The target was the molybdopterin synthase sulfur carrier subunit from Actinomycetes.

Target sequence: MATGRIRYWAAAKEAAGVAEESFEAATLDELMTKITENRAELARVVGRSSFLVDGAPVGLRAHDSVVLGEGVTVEVLPPFAGG

Starting nanobody, numbered sequentially along the chain: EVQLVESGGGLVQPGGSLRLSCAASGRISSATLLAWYRQAPGKGRELVAGIMRDGELNYADSVKGRFTISRDNAKNTLYLQMNSLRPEDTAVYYCAALEQLAPDSPSGRSELKVYWGQGTLVTVSS

The predicted pose of the binder on its target:
Amino acid sequence: MATGRIRYWAAAKEAAGVAEESFEAATLDELMTKITENRAELARVVGRSSFLVDGAPVGLRAHDSVVLGEGVTVEVLPPFAGG
Amino acid sequence: EVQLVESGGGLVQPGGSLRLSCAASGRISSATLLAWYRQAPGKGRELVAGIMRDGELNYADSVKGRFTISRDNAKNTLYLQMNSLRPEDTAVYYCAALEQLAPDSPSGRSELKVYWGQGTLVTVSS
């Protein structure tokens, strides 16, 4: 279980209602579950988003295999429509 | 391929100001997100400020109201104006350009390509 910060961009920021927030989670999958509880719009946006962990793209890794370290920063970057 | 070179770091007293510059070798107007990150000793790299291709801005709560990100597409340069600096702003500051790559399949996952500069040190100390 690590404590960190998550930062939202664009549609994710609008859906979350904040630009950033603190969290406790051990994996990216756990974090995604926690931030989307009771947040239907954020859940939709997150499902289409790219993620960075300490500035590094997550890519195609399964979210439950992405272990979060203490003091981690996670970013949510939704797809940019319209080019 | 984008190459990024930061400049403008240095030693400054609390309450002071610095302006960081990031010169790019590729067109920064094509990046999905241009950003400044920082890494304090013993910590992970965190977002400080960013500007999306459409002009949307995002700032870390800790710097909001004190830092301003801007870009000059003609000069292919990204800037960070840092005012009212505090000791906790001490870090190596990195310029980054993030590109979302077109998805390879109908399921639609975009890859991110991140280009980093080498960093410029900012020390805020009395």
């Amino acid at each position: 279980m690590a404590t960190g910060r998550i930062r939202y961009w664009a549609a994710a920021k609008e859906a979350a209602g904040v630009a950033e927030e603190s969290f406790e989670a051990a994996t990216l999958d756990e974090l995604m579950t926690k931030i989307t509880e009771n947040r239907a719009e954020l859940a939709r946006v997150v499902g289409r988003s790219s993620f960075l962990v300490d500035g590094a793209p997550v890519g195609l890794r399964a979210h439950d295999s992405v272990v979060l370290g203490e003091g981690v920063t996670v970013e949510v970057l939704p797809p940019f429509a319209g080019g | 391929e984008v190459q990024l070179v930061e400049s403008g770091g240095g030693l400054v007293q609390p309450g002071g100001s610095l302006r960081l510059s990031c010169a790019a070798s590729g067109r920064i107007s094509s990046a999905t997100l241009l950003a400044w990150y920082r890494q304090a000793p013993g910590k992970g790299r965190e977002l400080v400020a960013g500007i999306m291709r459409d002009g949307e801005l995002n700032y870390a709560d800790s710097v909001k109201g004190r830092f301003t990100i801007s870009r000059d597409n003609a000069k292919n340069t990204l800037y960070l104006q840092m005012n009212s600096l505090r000791p906790e702003d001490t870090a190596v500051y990195y310029c980054a350009a993030l590109e979302q790559l077109a998805p390879d399949s109908p399921s639609g996952r975009s890859e991110l390509k991140v280009y980093w500069g080498q960093g410029t040190l900012v020390t805020v100390s009395s």

All structures and effects on binding were computed predictions, not measurements.

## Trial 1: Positions 56, 98 and 114

With E56→V/L98→M/V114→H, interaction with the target was predicted to be disfavoured, so the starting nanobody remained the working design. Its E56, in CDR2, had rested against target A10. In CDR3, L98 had grazed target L52 and L77, and V114 had sat on target P57. The variant could not be placed reliably on the target, and no single substitution could be blamed.

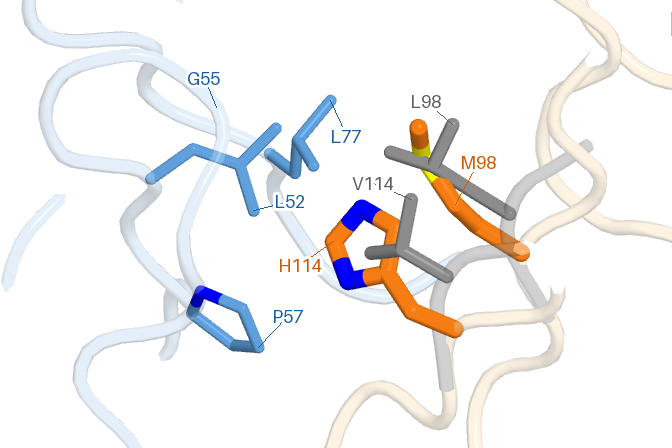
V114→H and L98→M near target L52, G55, P57 and L77, with old side chains gray, new ones orange and target residues blue. These views use one predicted model apiece and draw its polar contacts as dashes; the text goes by what most predictions agree on, which may be fewer bonds.

## Trial 2: Positions 54 and 114

Predicted binding for D54→L/V114→Y was weaker than for the working design. D54, in CDR2, had lain against target F80, but again no dependable complex emerged for comparison. Both variants so far had put a ring at binder position 114, hinting that target P57 suited a compact neighbour, although neither tested that alone.

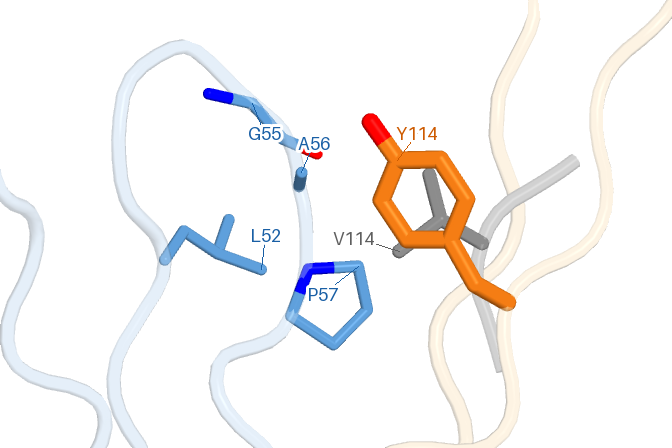
V114→Y beside target L52, G55, A56 and P57.

## Trial 3: Position 33

The L33→T binder performed like the working design in the prediction and was not kept. Threonine at this CDR1 position still met target W9, so a smaller, more polar side chain appeared tolerable beside the indole. New hydrogen bonds elsewhere, from the binder's Y59 backbone to target R7 and from its R109 to the target L60 backbone, brought no net benefit.

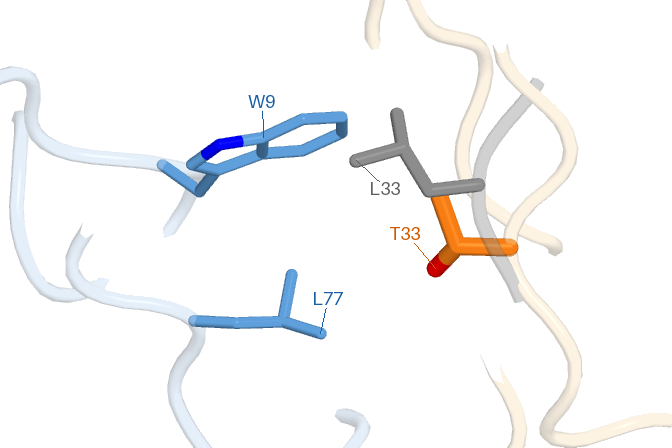
L33→T with target W9 and L77.

## Trial 4: Positions 54 and 110

Introduced into the binder, D54→F/S110→T left the computed affinity about where it was, and the pair was set aside. The new phenylalanine lay against target G82, whereas the aspartate had met F80. In CDR3, threonine preserved the hydrogen bond to target S50, understandably, since the binder made it through its main chain.

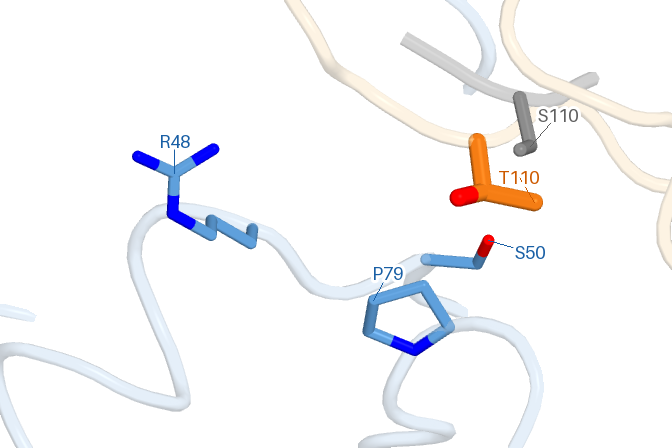
S110→T among target R48, S50 and P79.

## Trial 5: Position 110

S110→P produced a predicted gain in binding, and this variant became the working design. Proline kept the backbone hydrogen bond to target S50 and added packing against target P79. Its nonpolar ring plausibly suited that neighbour better than a hydroxyl did. Elsewhere, binder D61 formed a salt bridge with target R5, while framework Y37 and L47 settled against target G55 and E75, respectively.

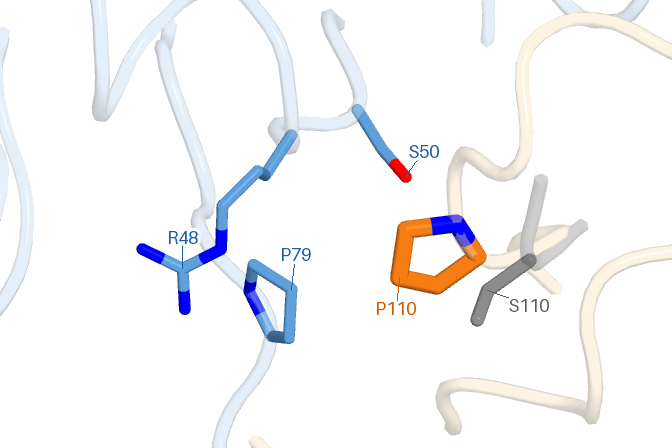
S110→P among target R48, S50 and P79.

## Trial 6: Position 113

Under K113→E, the modelled interaction was essentially unaffected, and lysine stayed. Neither side chain at this CDR3 position engaged the target consistently, which probably explained why reversing the charge mattered so little. Some contacts lapsed elsewhere without evident cost, including the hydrogen bond from binder N58 to the target Y8 backbone.

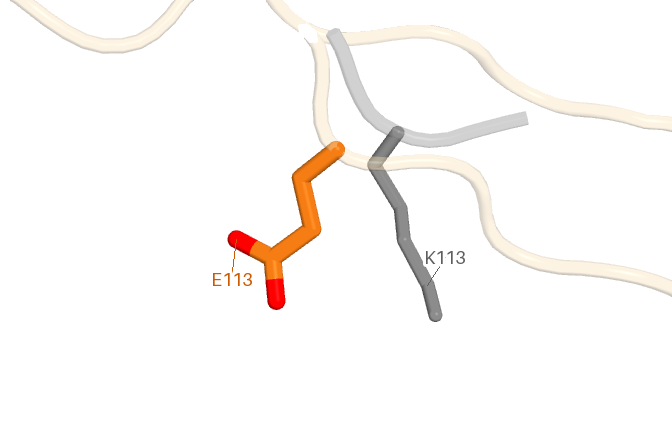
K113→E, with no target residue near enough to be drawn.

## Trial 7: Positions 33 and 109

Predicted binding for L33→V/R109→L seemed level with the working design, which was retained. Valine kept target W9 and also met L77. In CDR3, R109 had hydrogen-bonded to the backbone of target V46 and S49 and lain along G47, S49 and F51, whereas leucine found no lasting partner. Either that network contributed less than its extent suggested, or the valine compensated.

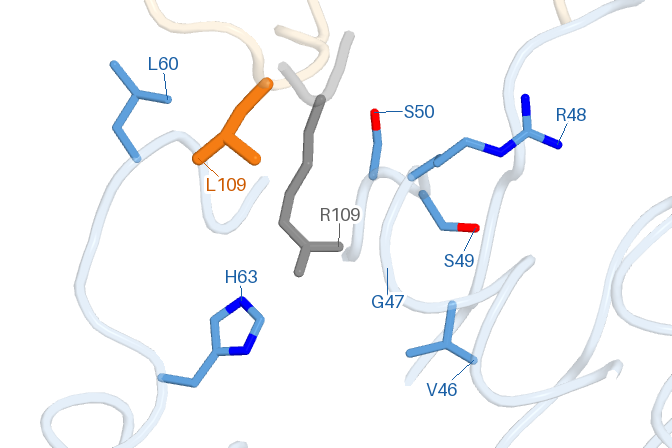
R109→L near target V46 through S50, L60 and H63.

## Trial 8: Positions 105 and 109

The S105→T/R109→G binder was computed to perform like the working design and was not adopted. In CDR3, threonine lost the serine's faint contact with target L60, and glycine only skimmed target G47 through S50. Removing the arginine had again cost nothing overall, strengthening the inference that its side chain was dispensable.

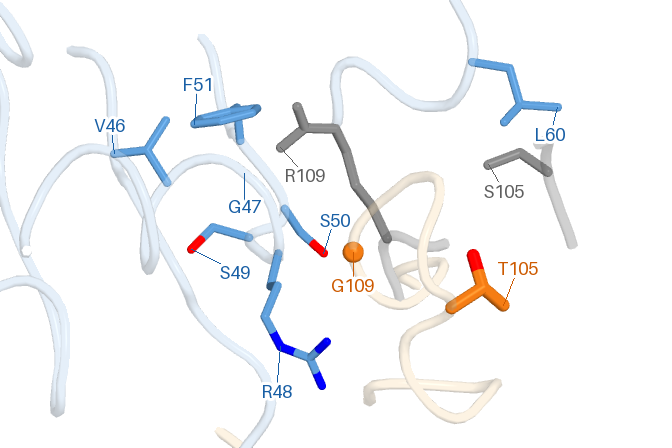
R109→G and S105→T with target V46 through F51 and L60.

## Trial 9: Position 105

On its own, S105→T conserved the predicted affinity, and serine was kept. The marginal contact with target L60 disappeared as before. Since this substitution was neutral alone, it was unlikely to have hidden a penalty for losing binder R109 in the previous trial.

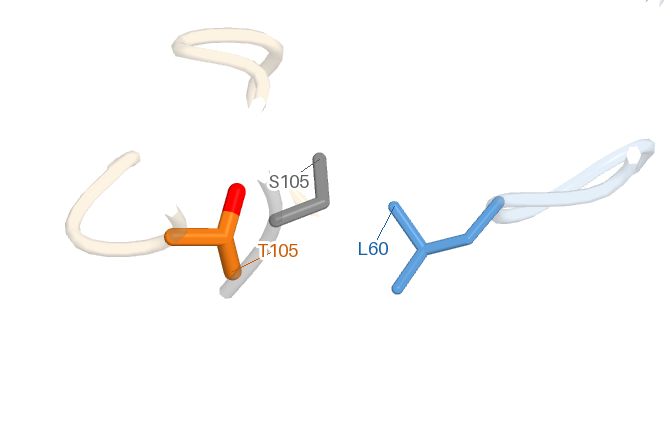
S105→T near target L60.

## Trial 10: Position 50

Introduced into the working design, G50→V produced no net change in modelled binding and was not carried forward. In CDR2, valine packed against target W9, which glycine had hardly reached, but the nanobody shifted. Binder L33 traded target W9 for F80, binder T32 left F80, and framework R45 gained a main-chain hydrogen bond with target G55. The added bulk seemed merely to redistribute the packing.

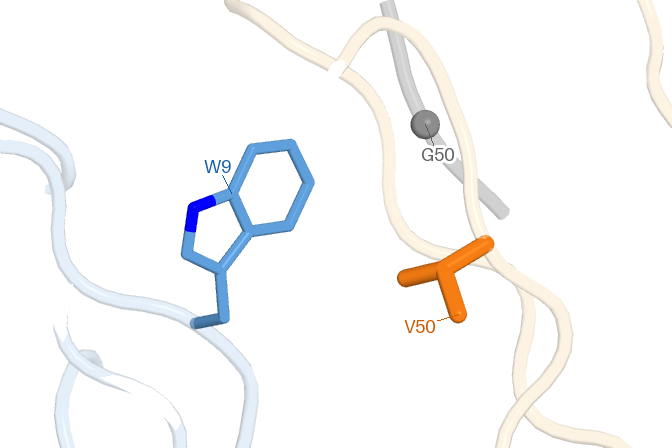
G50→V beside target W9.

## Trial 11: Positions 56, 59 and 110

With E56→D/Y59→L/P110→M, the interaction was predicted to be unaffected, and the working design stood. Aspartate preserved the salt bridge to target K13 and the hydrogen bond to the A10 backbone, and also packed against A10. Leucine, in CDR2, kept the binder's main-chain bond to target R7. Methionine, like proline, bonded to target S50 and covered P79, suggesting that nonpolar contact there mattered more than proline's rigidity, although the accompanying substitutions left this uncertain.

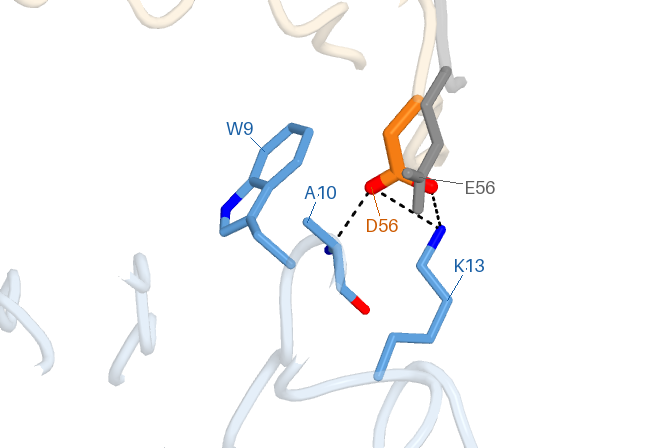
E56→D with target W9, A10 and K13.

## Trial 12: Positions 32, 50 and 109

Computed binding for T32→F/G50→S/R109→G fell below that of the working design. T32, in CDR1, had touched target F80, and binder G50 had sat just at the reach of target W9, but the variant gave no trustworthy arrangement to inspect. Because R109→G had been tolerated earlier, suspicion fell on the bulky phenylalanine, the polar serine or the combination.

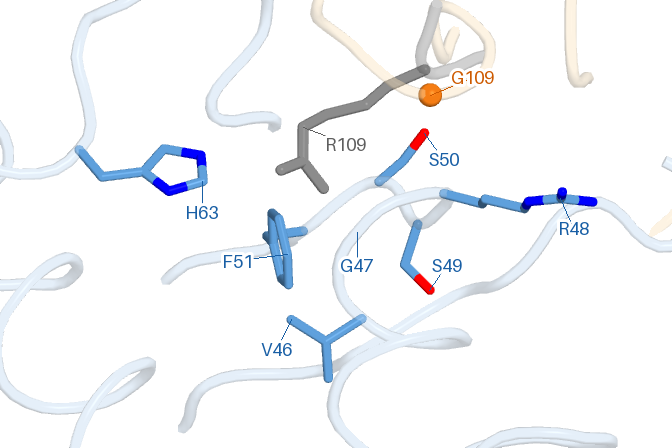
R109→G near target V46 through F51 and H63.

## Trial 13: Position 53

The R53→P binder was predicted to outperform the working design by a wide margin and replaced it. Proline, in CDR2, lay against target F80 as arginine had. Binder L33 and Q100 now also packed on that residue, while binder T32 withdrew from it. These changes alone hardly explained so large an effect. Proline may have stiffened the loop in a shape that suited the aromatic ring, while removing a flexible, charged side chain.

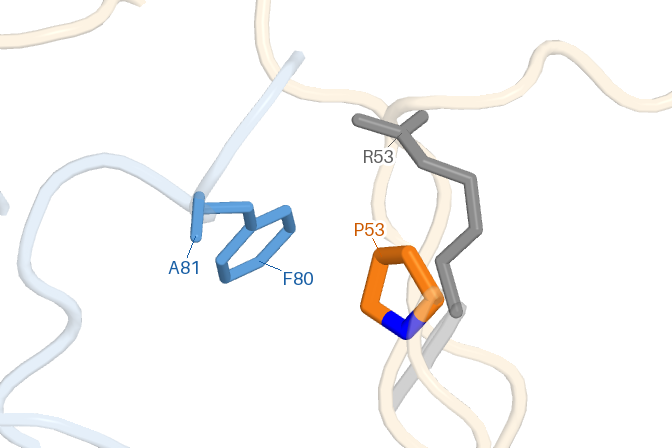
R53→P beside target F80 and A81.

## Trial 14: Positions 58 and 100

Introduced together, N58→M/Q100→N compromised the expected affinity and were dropped. In CDR2, methionine stayed on target W9 and reached E75 but lost the asparagine's hydrogen bond to target K13. In CDR3, the shorter amide kept its bond to the target P78 backbone and gained one to S50, but gave up the F80 backbone bond and the P79 packing. The nanobody also moved, separating its Y37 from target E75. Either substitution could have disturbed this polar network.

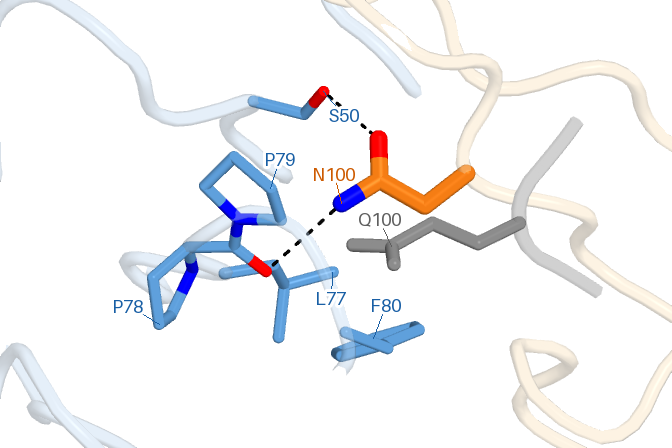
Q100→N with target S50 and L77 through F80.

## Trial 15: Positions 31, 33 and 98

A31→N/L33→I/L98→I produced a gain in predicted binding, and all three entered the working design. N31, in CDR1, brushed target A81 as well as F80. Binder I33 retained target W9 and F80, while I98 stayed loosely near target L52 and L77 and lost a glancing contact with F80. Binder N58 also gained a hydrogen bond to target R7. The β-branched isoleucines may have steadied the surface, but these modest changes singled out no substitution.

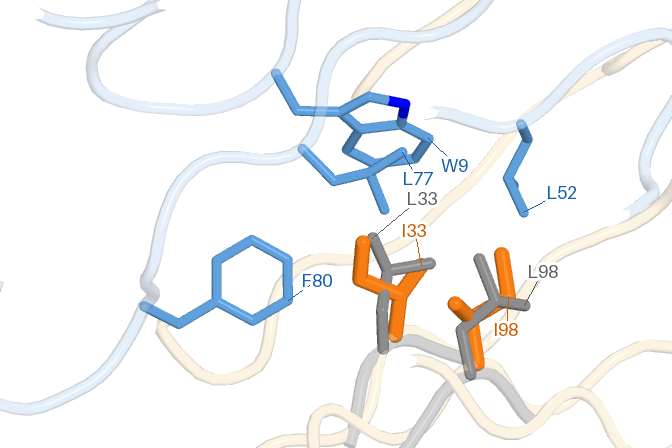
L33→I and L98→I among target W9, L52, L77 and F80.

## Trial 16: Positions 52 and 98

Under M52→D/I98→V, interaction with the target was predicted to be favoured over the working design, and both were kept. Aspartate, in CDR2, remained against target W9 but gave up the methionine's contact with F80. Valine, though smaller, packed against target L52, which isoleucine had only grazed. Binder I33 also reached target L77, and framework E46 met target T73. Trimming the side chains may have allowed a closer fit, though their contributions could not be separated.

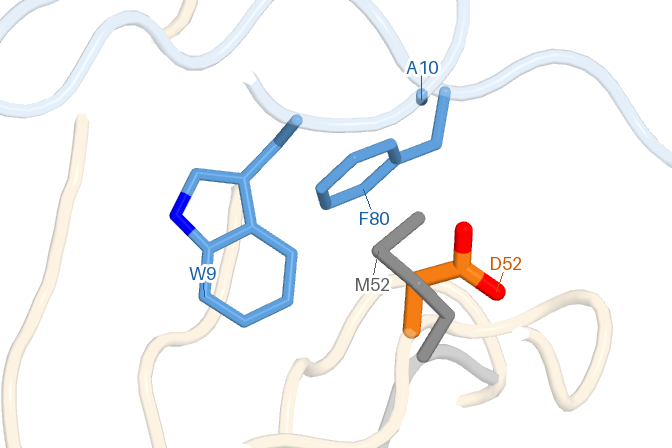
M52→D with target W9, A10 and F80.

## The resulting design

The best design combined A31→N/L33→I/M52→D/R53→P/L98→V/S110→P. It was predicted to bind far better than the starting nanobody, with a confidently modelled interface.

Final sequence: EVQLVESGGGLVQPGGSLRLSCAASGRISSNTILAWYRQAPGKGRELVAGIDPDGELNYADSVKGRFTISRDNAKNTLYLQMNSLRPEDTAVYYCAAVEQLAPDSPSGRPELKVYWGQGTLVTVSS

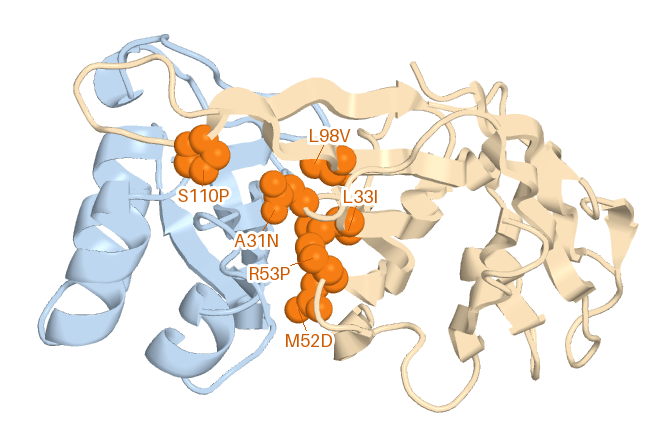
The whole final complex, with the target pale blue, the binder pale orange and side chains that differ from the start as orange spheres.

## What the target wanted

The predictions favoured compact, mostly nonpolar side chains against the target's hydrophobic residues. Binder I33 spanned target W9, L77 and F80, while V98, L112 and V114 together covered target L52, P57 and L77. The clearest preferences, each tested alone, were for proline at binder position 53, against target F80, and at 110, against target P79, where methionine also seemed acceptable. Binder N31, I33, D52 and V98 were favoured only as parts of combinations.

Polar contacts surrounded this packing. Binder Y37 bonded to target E75, N58 to target R7 and the Y8 backbone, and Q100 to the backbone of target P78 and F80, while binder D61 paired with target R5. Binder positions 59 and 110 hydrogen-bonded through the main chain, and those bonds survived substitution. Positions 105, 109 and 113 of the binder tolerated change without benefit.

The predictions argued against replacing binder N58 with methionine while shortening Q100, against bulky rings at 114, and against pairing phenylalanine at 32 with serine at 50, although each warning came from combined substitutions. Overall, they favoured preserving the polar side chains at binder positions 37, 58 and 100 and fitting small or conformationally restricted residues around target W9, P79 and F80.